Student: How does a nanobody grip a helical surface where greasy side chains lie beside charged ones? The target is the R3H domain of the Caenorhabditis elegans transcriptional repressor NF-X1 homolog.

Target: IDFVKSVEKILIDLVIQILSGEAYHDTFRAHLPAMSIEKRRFVHEYANFFNIASESVDSPPKRSIVLTAVR

Starting nanobody: QWQLVESGGGLVQAGGSLRLSCTASGFTFSIVLMGWYRQTAGNEREWVAAIAPSGGTYYADSVKGRFTISRDNAKNTVYLQMNSLKPEDTAVYYCAAIGLGRGGGRIEPAYWGQGTPVTVSS

This is the structural model for those sequences.
């Protein structure tokens, strides 16, 4: 499904930035658009699988997620 | 318990090709980001390529256009097709399972194979 693939791509792009040794930074962030609680739950679980930190931010109906990958 | 076994390395002339294989056991292969790394004498291991569960592929700039990563989930195997090989590609190549950590950790491979040596002669 398109949502799952889009989340996977965002997570793996963060991983690749860490792995490639690019940039002067050891931390990379992605800010996701607002989404339902069930979708946010999925994002948290999938991020954890890649060892990427995830945090829900803002209030409903604008509640979204910030992803943080650390080298 | 968790094992990655590389094969396919060897000696090849510059401009030649090799195909590396890595067979995994002990984890659910189909949901894991898999990658290849390489290491030259006196240096840290460097990332070469990765392939996502969905099939998306990613490459280090030094190998783009020459190497192709692929996976066969039915056989728990990841491949690295290496074409147009150069002497600087000489290294021990390692298969890796990436991103099997717990939240809040660093992003690094959780499991490594034993490595398969590749030598590209001029």
């Amino acid at each position: 499904i398109d949502f799952v693939k889009s989340v996977e791509k965002i997570l793996i792009d963060l991983v690749i930035q860490i792995l490639s040794g690019e940039a002067y930074h050891d931390t990379f962030r992605a800010h996701l658009p607002a989404m339902s609680i069930e979708k946010r739950r999925f994002v948290h679980e999938y991020a954890n699988f890649f060892n990427i930190a995830s945090e829900s931010v803002d209030s409903p109906p604008k509640r979204s997620i910030v992803l943080t990958a650390v080298r | 318990q968790w094992q990655l076994v590389e094969s396919g390395g060897g000696l090849v002339q510059a401009g030649g090709s090799l195909r590396l294989s890595c067979t995994a056991s002990g984890f659910t292969f189909s949901i894991v980001l898999m990658g290849w790394y390489r290491q030259t004498a006196g240096n840290e291991r460097e990332w070469v390529a990765a392939i996502a569960p969905s099939g998306g592929t990613y490459y280090a700039d030094s190998v783009k256009g020459r190497f192709t990563i692929s996976r066969d989930n039915a056989k728990n195997t990841v491949y690295l097709q290496m074409n147009s090989l150069k002497p600087e590609d000489t290294a021990v190549y390692y298969c890796a399972a990436i991103g099997l950590g717990r939240g809040g950790g660093r992003i690094e491979p959780a499991y490594w194979g034993q490595g398969t040596p590749v030598t590209v002669s001029s």

Tutor: It has to cover the hydrocarbon while leaving polar groups a partner or access to water. Every structure and binding outcome here is computed, not measured. Numbering is sequential along each chain, with no antibody scheme, and "the parent" means the best design so far.

Student: Would the Y58F/G104N variant outcompete the starting design?

Tutor: Plausibly not; they are predicted to be evenly matched, so the parent stays. In CDR2, Phe58 lies against target Ile12 and Ile16 just as tyrosine does. In CDR3, Asn104 adds a hydrogen bond to target Asn51, but binder Ser54 loses its bonds to target Glu8, which may cancel the gain.

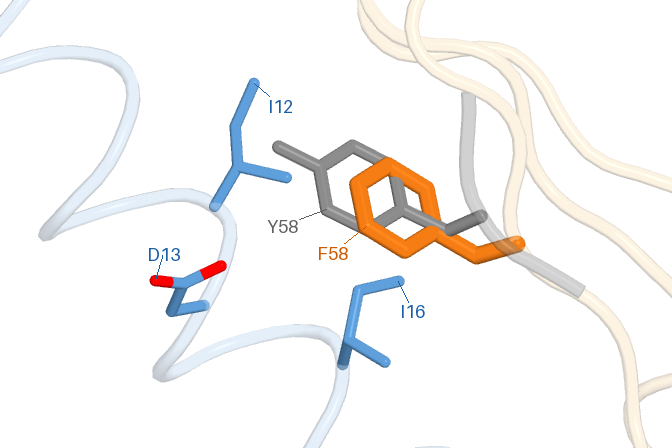
Y58F beside target Ile12, Asp13 and Ile16, with the old side chain gray, the new one orange and target residues blue. Throughout, dashed lines are the polar contacts of just the one model drawn; some don't hold up in repeat predictions, and the text doesn't count them.

Student: I'm deciding whether to order Y58W/G101S. Does it bind better or worse than the parent?

Tutor: Better; predicted binding improves, and this becomes the parent. Trp58 still covers target Ile12 and Ile16, reaches Lys9 and hydrogen-bonds to Asp13, as suits a broad ring with an NH donor. In CDR3, Ser101 bonds to target Asn51 and the backbones of Asn48 and Phe49. This trial alone cannot divide the credit.

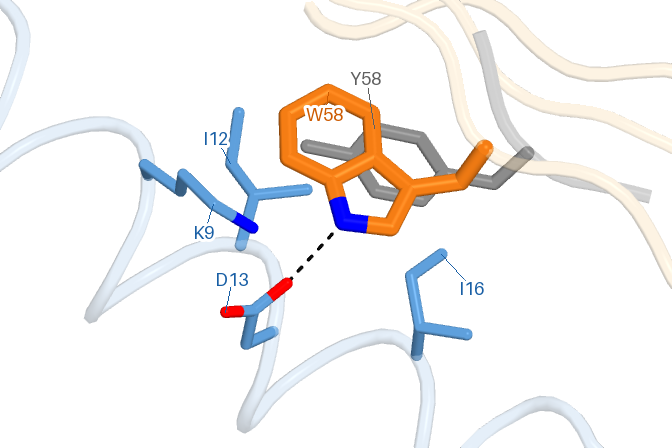
Y58W with target Lys9, Ile12, Asp13 and Ile16.

Student: How does binding shift, if at all, with I107P?

Tutor: It shifts downward in the prediction, so Ile107 stays. That CDR3 residue nestles among target Val15, Ile18, Asn51 and Ala69, whereas proline keeps only Val15. Its short ring probably cannot fill the space, and new contacts from binder Leu100 do not compensate.

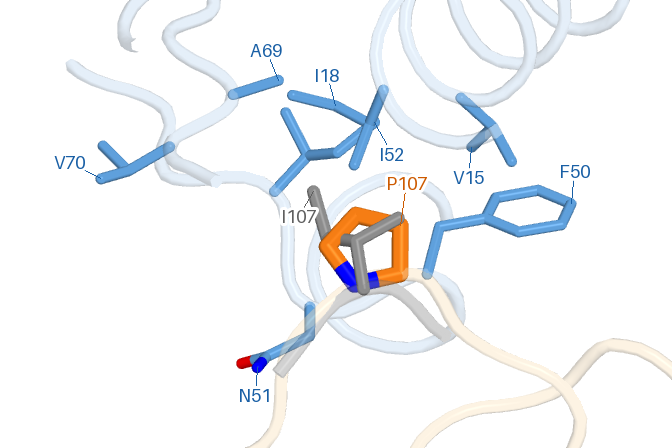
I107P with target residues including Val15, Ile18, Asn51 and Ala69.

Student: Should S101G go into the affinity-maturation round?

Tutor: Optional; modelled binding seems unaffected, and the parent keeps serine. Gly101 gives up the bonds to target Asn48 and Asn51 but retains the backbone bond to Phe49. The serine side chain looks dispensable, which points to Trp58 as the source of the earlier gain.

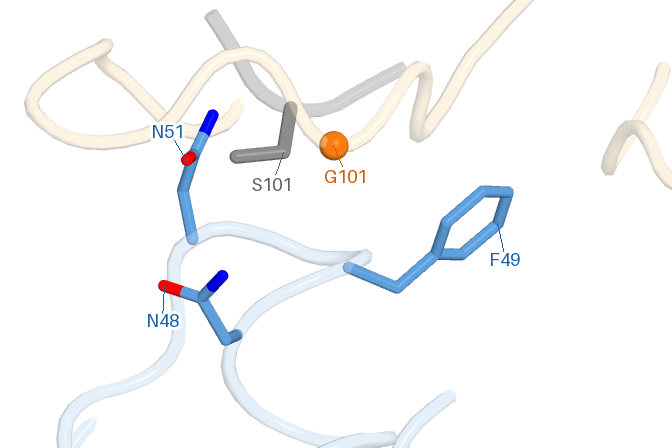
S101G with target Asn48, Phe49 and Asn51.

Student: Would W58Y/I98V/G99D outcompete the parent?

Tutor: No, it is predicted to lose by a wide margin and is dropped. In the parent, Trp58 bonds to target Asp13, while CDR3's Ile98 touches target Leu19 and its Gly99 grazes Phe49 and Phe50. The variant has no reliable placement, so there are no new contacts to compare. A carboxylate near those target rings could be costly, but no swap is isolated.

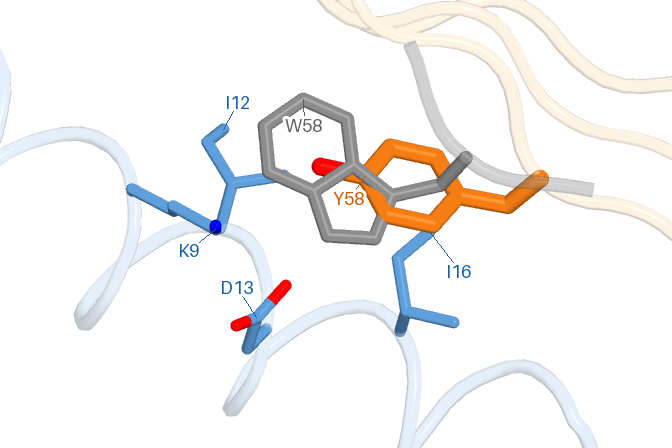
The W58Y site with target Lys9, Ile12, Asp13 and Ile16.

Student: If I order P53I/G99D, should I expect better or worse binding?

Tutor: Worse; computed binding drops, and the parent stands. Pro53 in CDR2 only brushes target Glu8, and neither Ile53 nor Asp99 finds a lasting contact. Binder Leu33 loses target Phe50, while binder Leu100 and Ser101 lose contacts with Phe49. Asp99 is common to both of these losses, making it suspect, though it never appears alone.

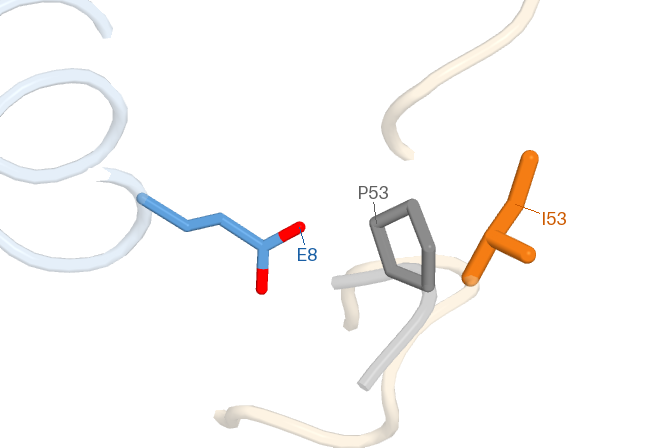
P53I with target Glu8.

Student: Could you tell me how binding shifts with I98V by itself?

Tutor: It shifts upward in the prediction, giving a new parent. Valine touches target Leu19 as isoleucine does, and binder Leu100 gains a backbone bond to target Phe49. Perhaps the smaller side chain lets CDR3 settle better. The gain comes despite binder Asp61 approaching the like-charged target Glu22.

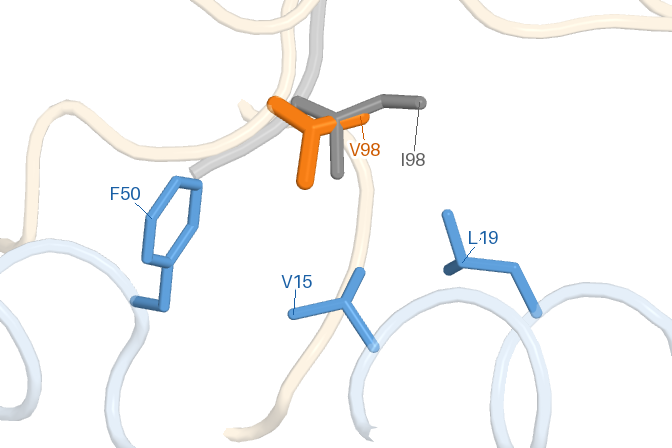
I98V with target Val15, Leu19 and Phe50.

Student: Does A52G/W58I/G99P belong in the maturation round?

Tutor: Yes; it seems to boost predicted binding, and all three swaps carry forward. Ile58 rests against target Lys9, Ile12 and Asp13, without tryptophan's hydrogen bond or Ile16 contact. In CDR2, Gly52 gives up alanine's packing against target Glu8, while its neighbor Ser54 gains bonds to target Glu8 and Tyr46. Pro99 only skims target Asn51. Glycine may make room and proline may stiffen CDR3, but their separate contributions are unknown.

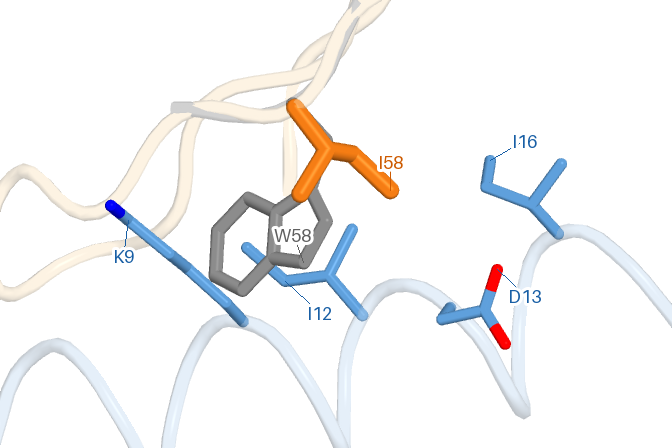
W58I with target Lys9, Ile12, Asp13 and Ile16, the old binder overlaid on the new pose.

Student: Would A50M/G52W beat the parent to the target?

Tutor: No, it is expected to lose, so neither swap is kept. The parent's small CDR2 residues hover near target Ile12. Met50 instead reaches target Leu19, and Trp52 meets Val15, Phe50 and the backbone of Phe49. The binder shifts, pulling its Ile31 off target Phe49 and its Leu33 off Ile12 and Val15. The added bulk seems to displace existing packing.

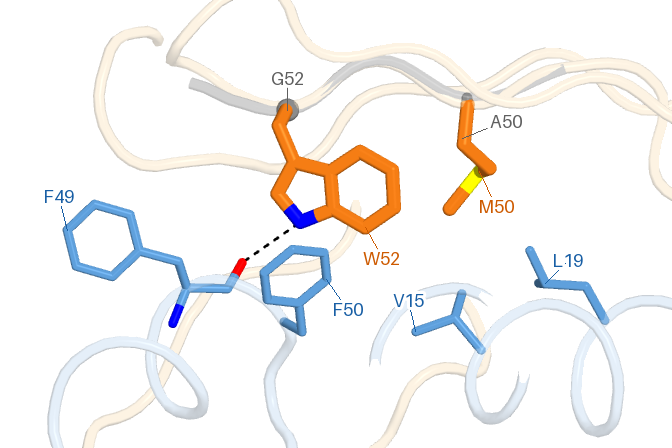
A50M/G52W with target Val15, Leu19, Phe49 and Phe50, the old binder overlaid on the new pose.

Student: I'm weighing an order for V98Y/R106M. Better or worse?

Tutor: Worse; modelled binding falls, and the parent is unchanged. Val98 now sits against target Val15, whereas Tyr98 meets Leu19. In CDR3, Arg106 lies along target Arg71 and bonds to its backbone; methionine cannot donate that side-chain bond and touches target Asn51 instead. Binder Ile107 also loses target Val15 and its backbone bond to Val70. Either swap could be unseating the loop.

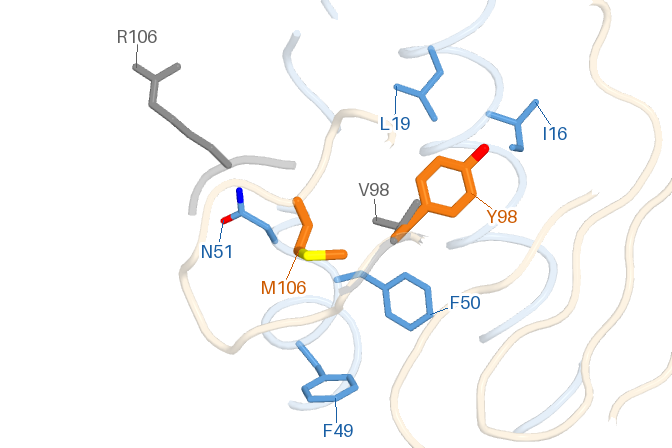
V98Y/R106M with target residues including Leu19 and Asn51, the old binder overlaid on the new pose.

Student: Which way, if any, does binding move with A50F/G52E/T57E?

Tutor: Sharply downward in the prediction, so the variant is discarded. Glu52 forms a salt bridge with target Lys9 but also approaches the negative Asp13. Binder Phe50 reaches target Leu19, and Glu57, replacing a threonine that grazes target Lys9, finds no stable partner. The binder shifts again, and its Ile31, Leu33 and Trp47 each lose a hydrophobic contact. Crowding and repulsion may outweigh the salt bridge.

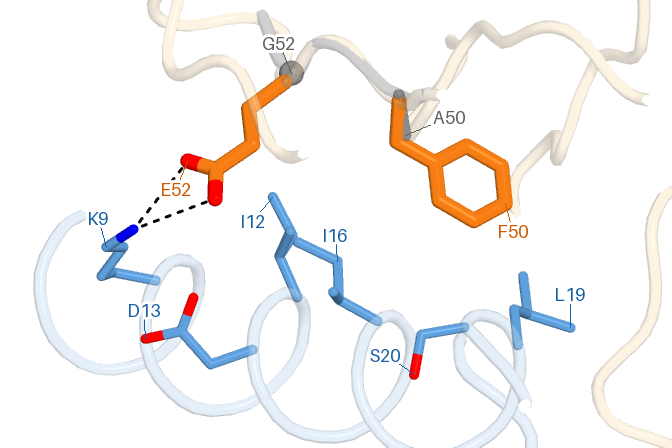
A50F/G52E with target residues including Lys9, Asp13 and Leu19, the old binder overlaid on the new pose.

Student: Should G52Q/L100Y/E108Y go into maturation?

Tutor: No; it is predicted to undermine binding severely, and the parent stays. The nanobody docks differently, with Gln52 at target Phe49 and Asn51, away from glycine's place near Glu8. Leu100 covers target Phe49 and Phe50, but Tyr100 meets Asn48 and Asn51 instead. Tyr108 holds no steady contact. Every trial enlarging Gly52 has moved the binder, suggesting limited room, though other swaps always accompany it.

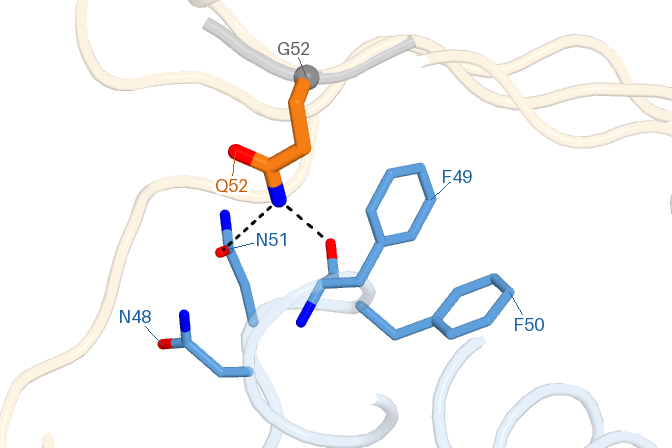
G52Q with target Asn48, Phe49, Phe50 and Asn51, the old binder overlaid on the new pose.

Student: Would I58Y outcompete the parent?

Tutor: No, it is predicted to lose heavily, so Ile58 stays. Its packing against target Lys9, Ile12 and Asp13 gives way to a complex too uncertain to interpret. Yet the starting design accommodates Tyr58, so the preference probably depends on the swaps made since, which may change how CDR2 sits.

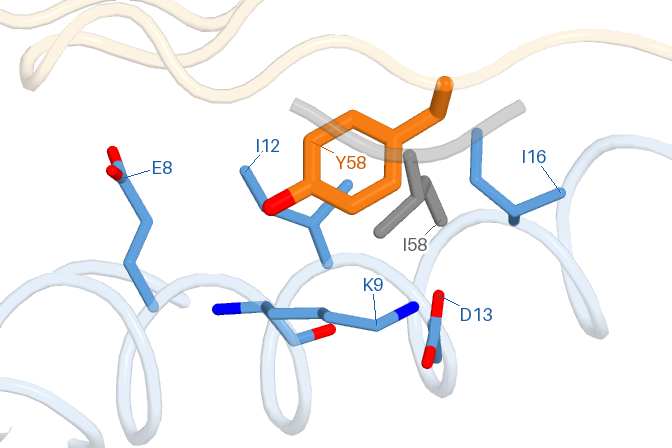
The I58Y site with target Glu8, Lys9, Ile12, Asp13 and Ile16.

Student: Suppose I order S101G on this parent. Does it bind better or worse?

Tutor: Slightly better in the prediction, and it is carried forward. Both residues make the same backbone bond to target Phe49, so the contacts do not explain the edge. As in the earlier neutral trial, the serine side chain appears unnecessary.

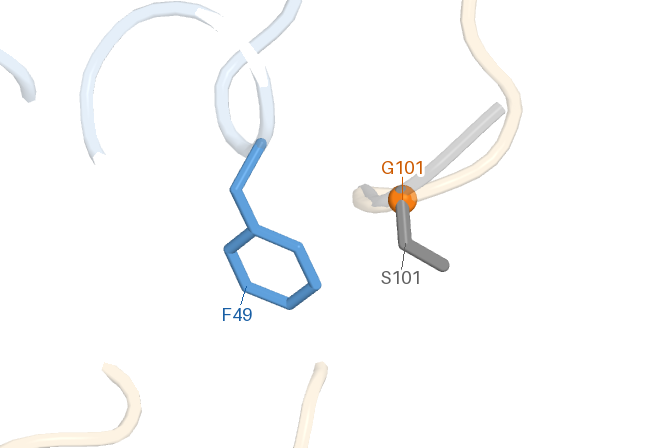
S101G with target Phe49.

Student: Which design comes out best overall?

Tutor: That one, which is A52G/Y58I/I98V/G99P relative to the start. It is predicted to bind far better than the starting nanobody, with a confidently modelled interface.

Final design: QWQLVESGGGLVQAGGSLRLSCTASGFTFSIVLMGWYRQTAGNEREWVAAIGPSGGTIYADSVKGRFTISRDNAKNTVYLQMNSLKPEDTAVYYCAAVPLGRGGGRIEPAYWGQGTPVTVSS

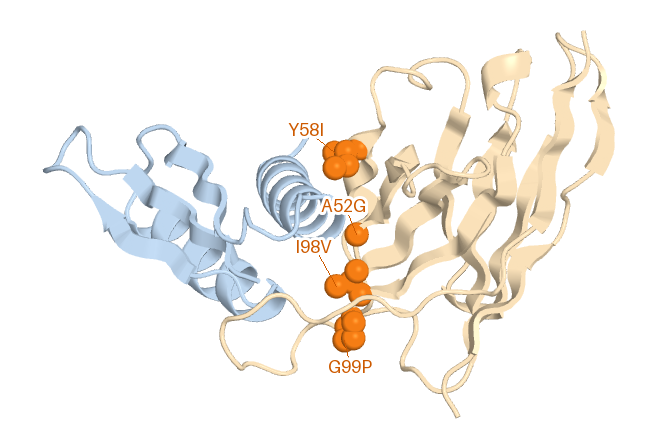
The final complex, with the target pale blue, the binder pale orange and side chains that differ from the start as orange spheres.

Student: So what does this target want from a binder?

Tutor: The predictions favor aliphatic side chains over its hydrophobic face: binder Ile31 and Leu100 on target Phe49, Leu33 and Ile58 on target Ile12, a compact Val98 on target Val15, and Ile107 among target Val15, Ile18, Ile52 and Ala69. Framework Trp47 covers target Ile16.

Around that core, they favor hydrogen bonds, many through backbone. Binder Ser54, Gly55 and Gly56 hold target Glu8, while binder Gly101, Gly103, Arg106 and Ile107 bond to target Phe49, Asn51, Arg71 and Val70, respectively.

They disfavor proline at binder position 107 and, in the final setting, tyrosine at 58. With less certainty, because those swaps come in groups, they also argue against bulk at binder positions 50, 52 and 98, aspartate at 99, and replacing Leu100 or Arg106. Added contacts tend not to help predicted binding when the existing packing is displaced to make them.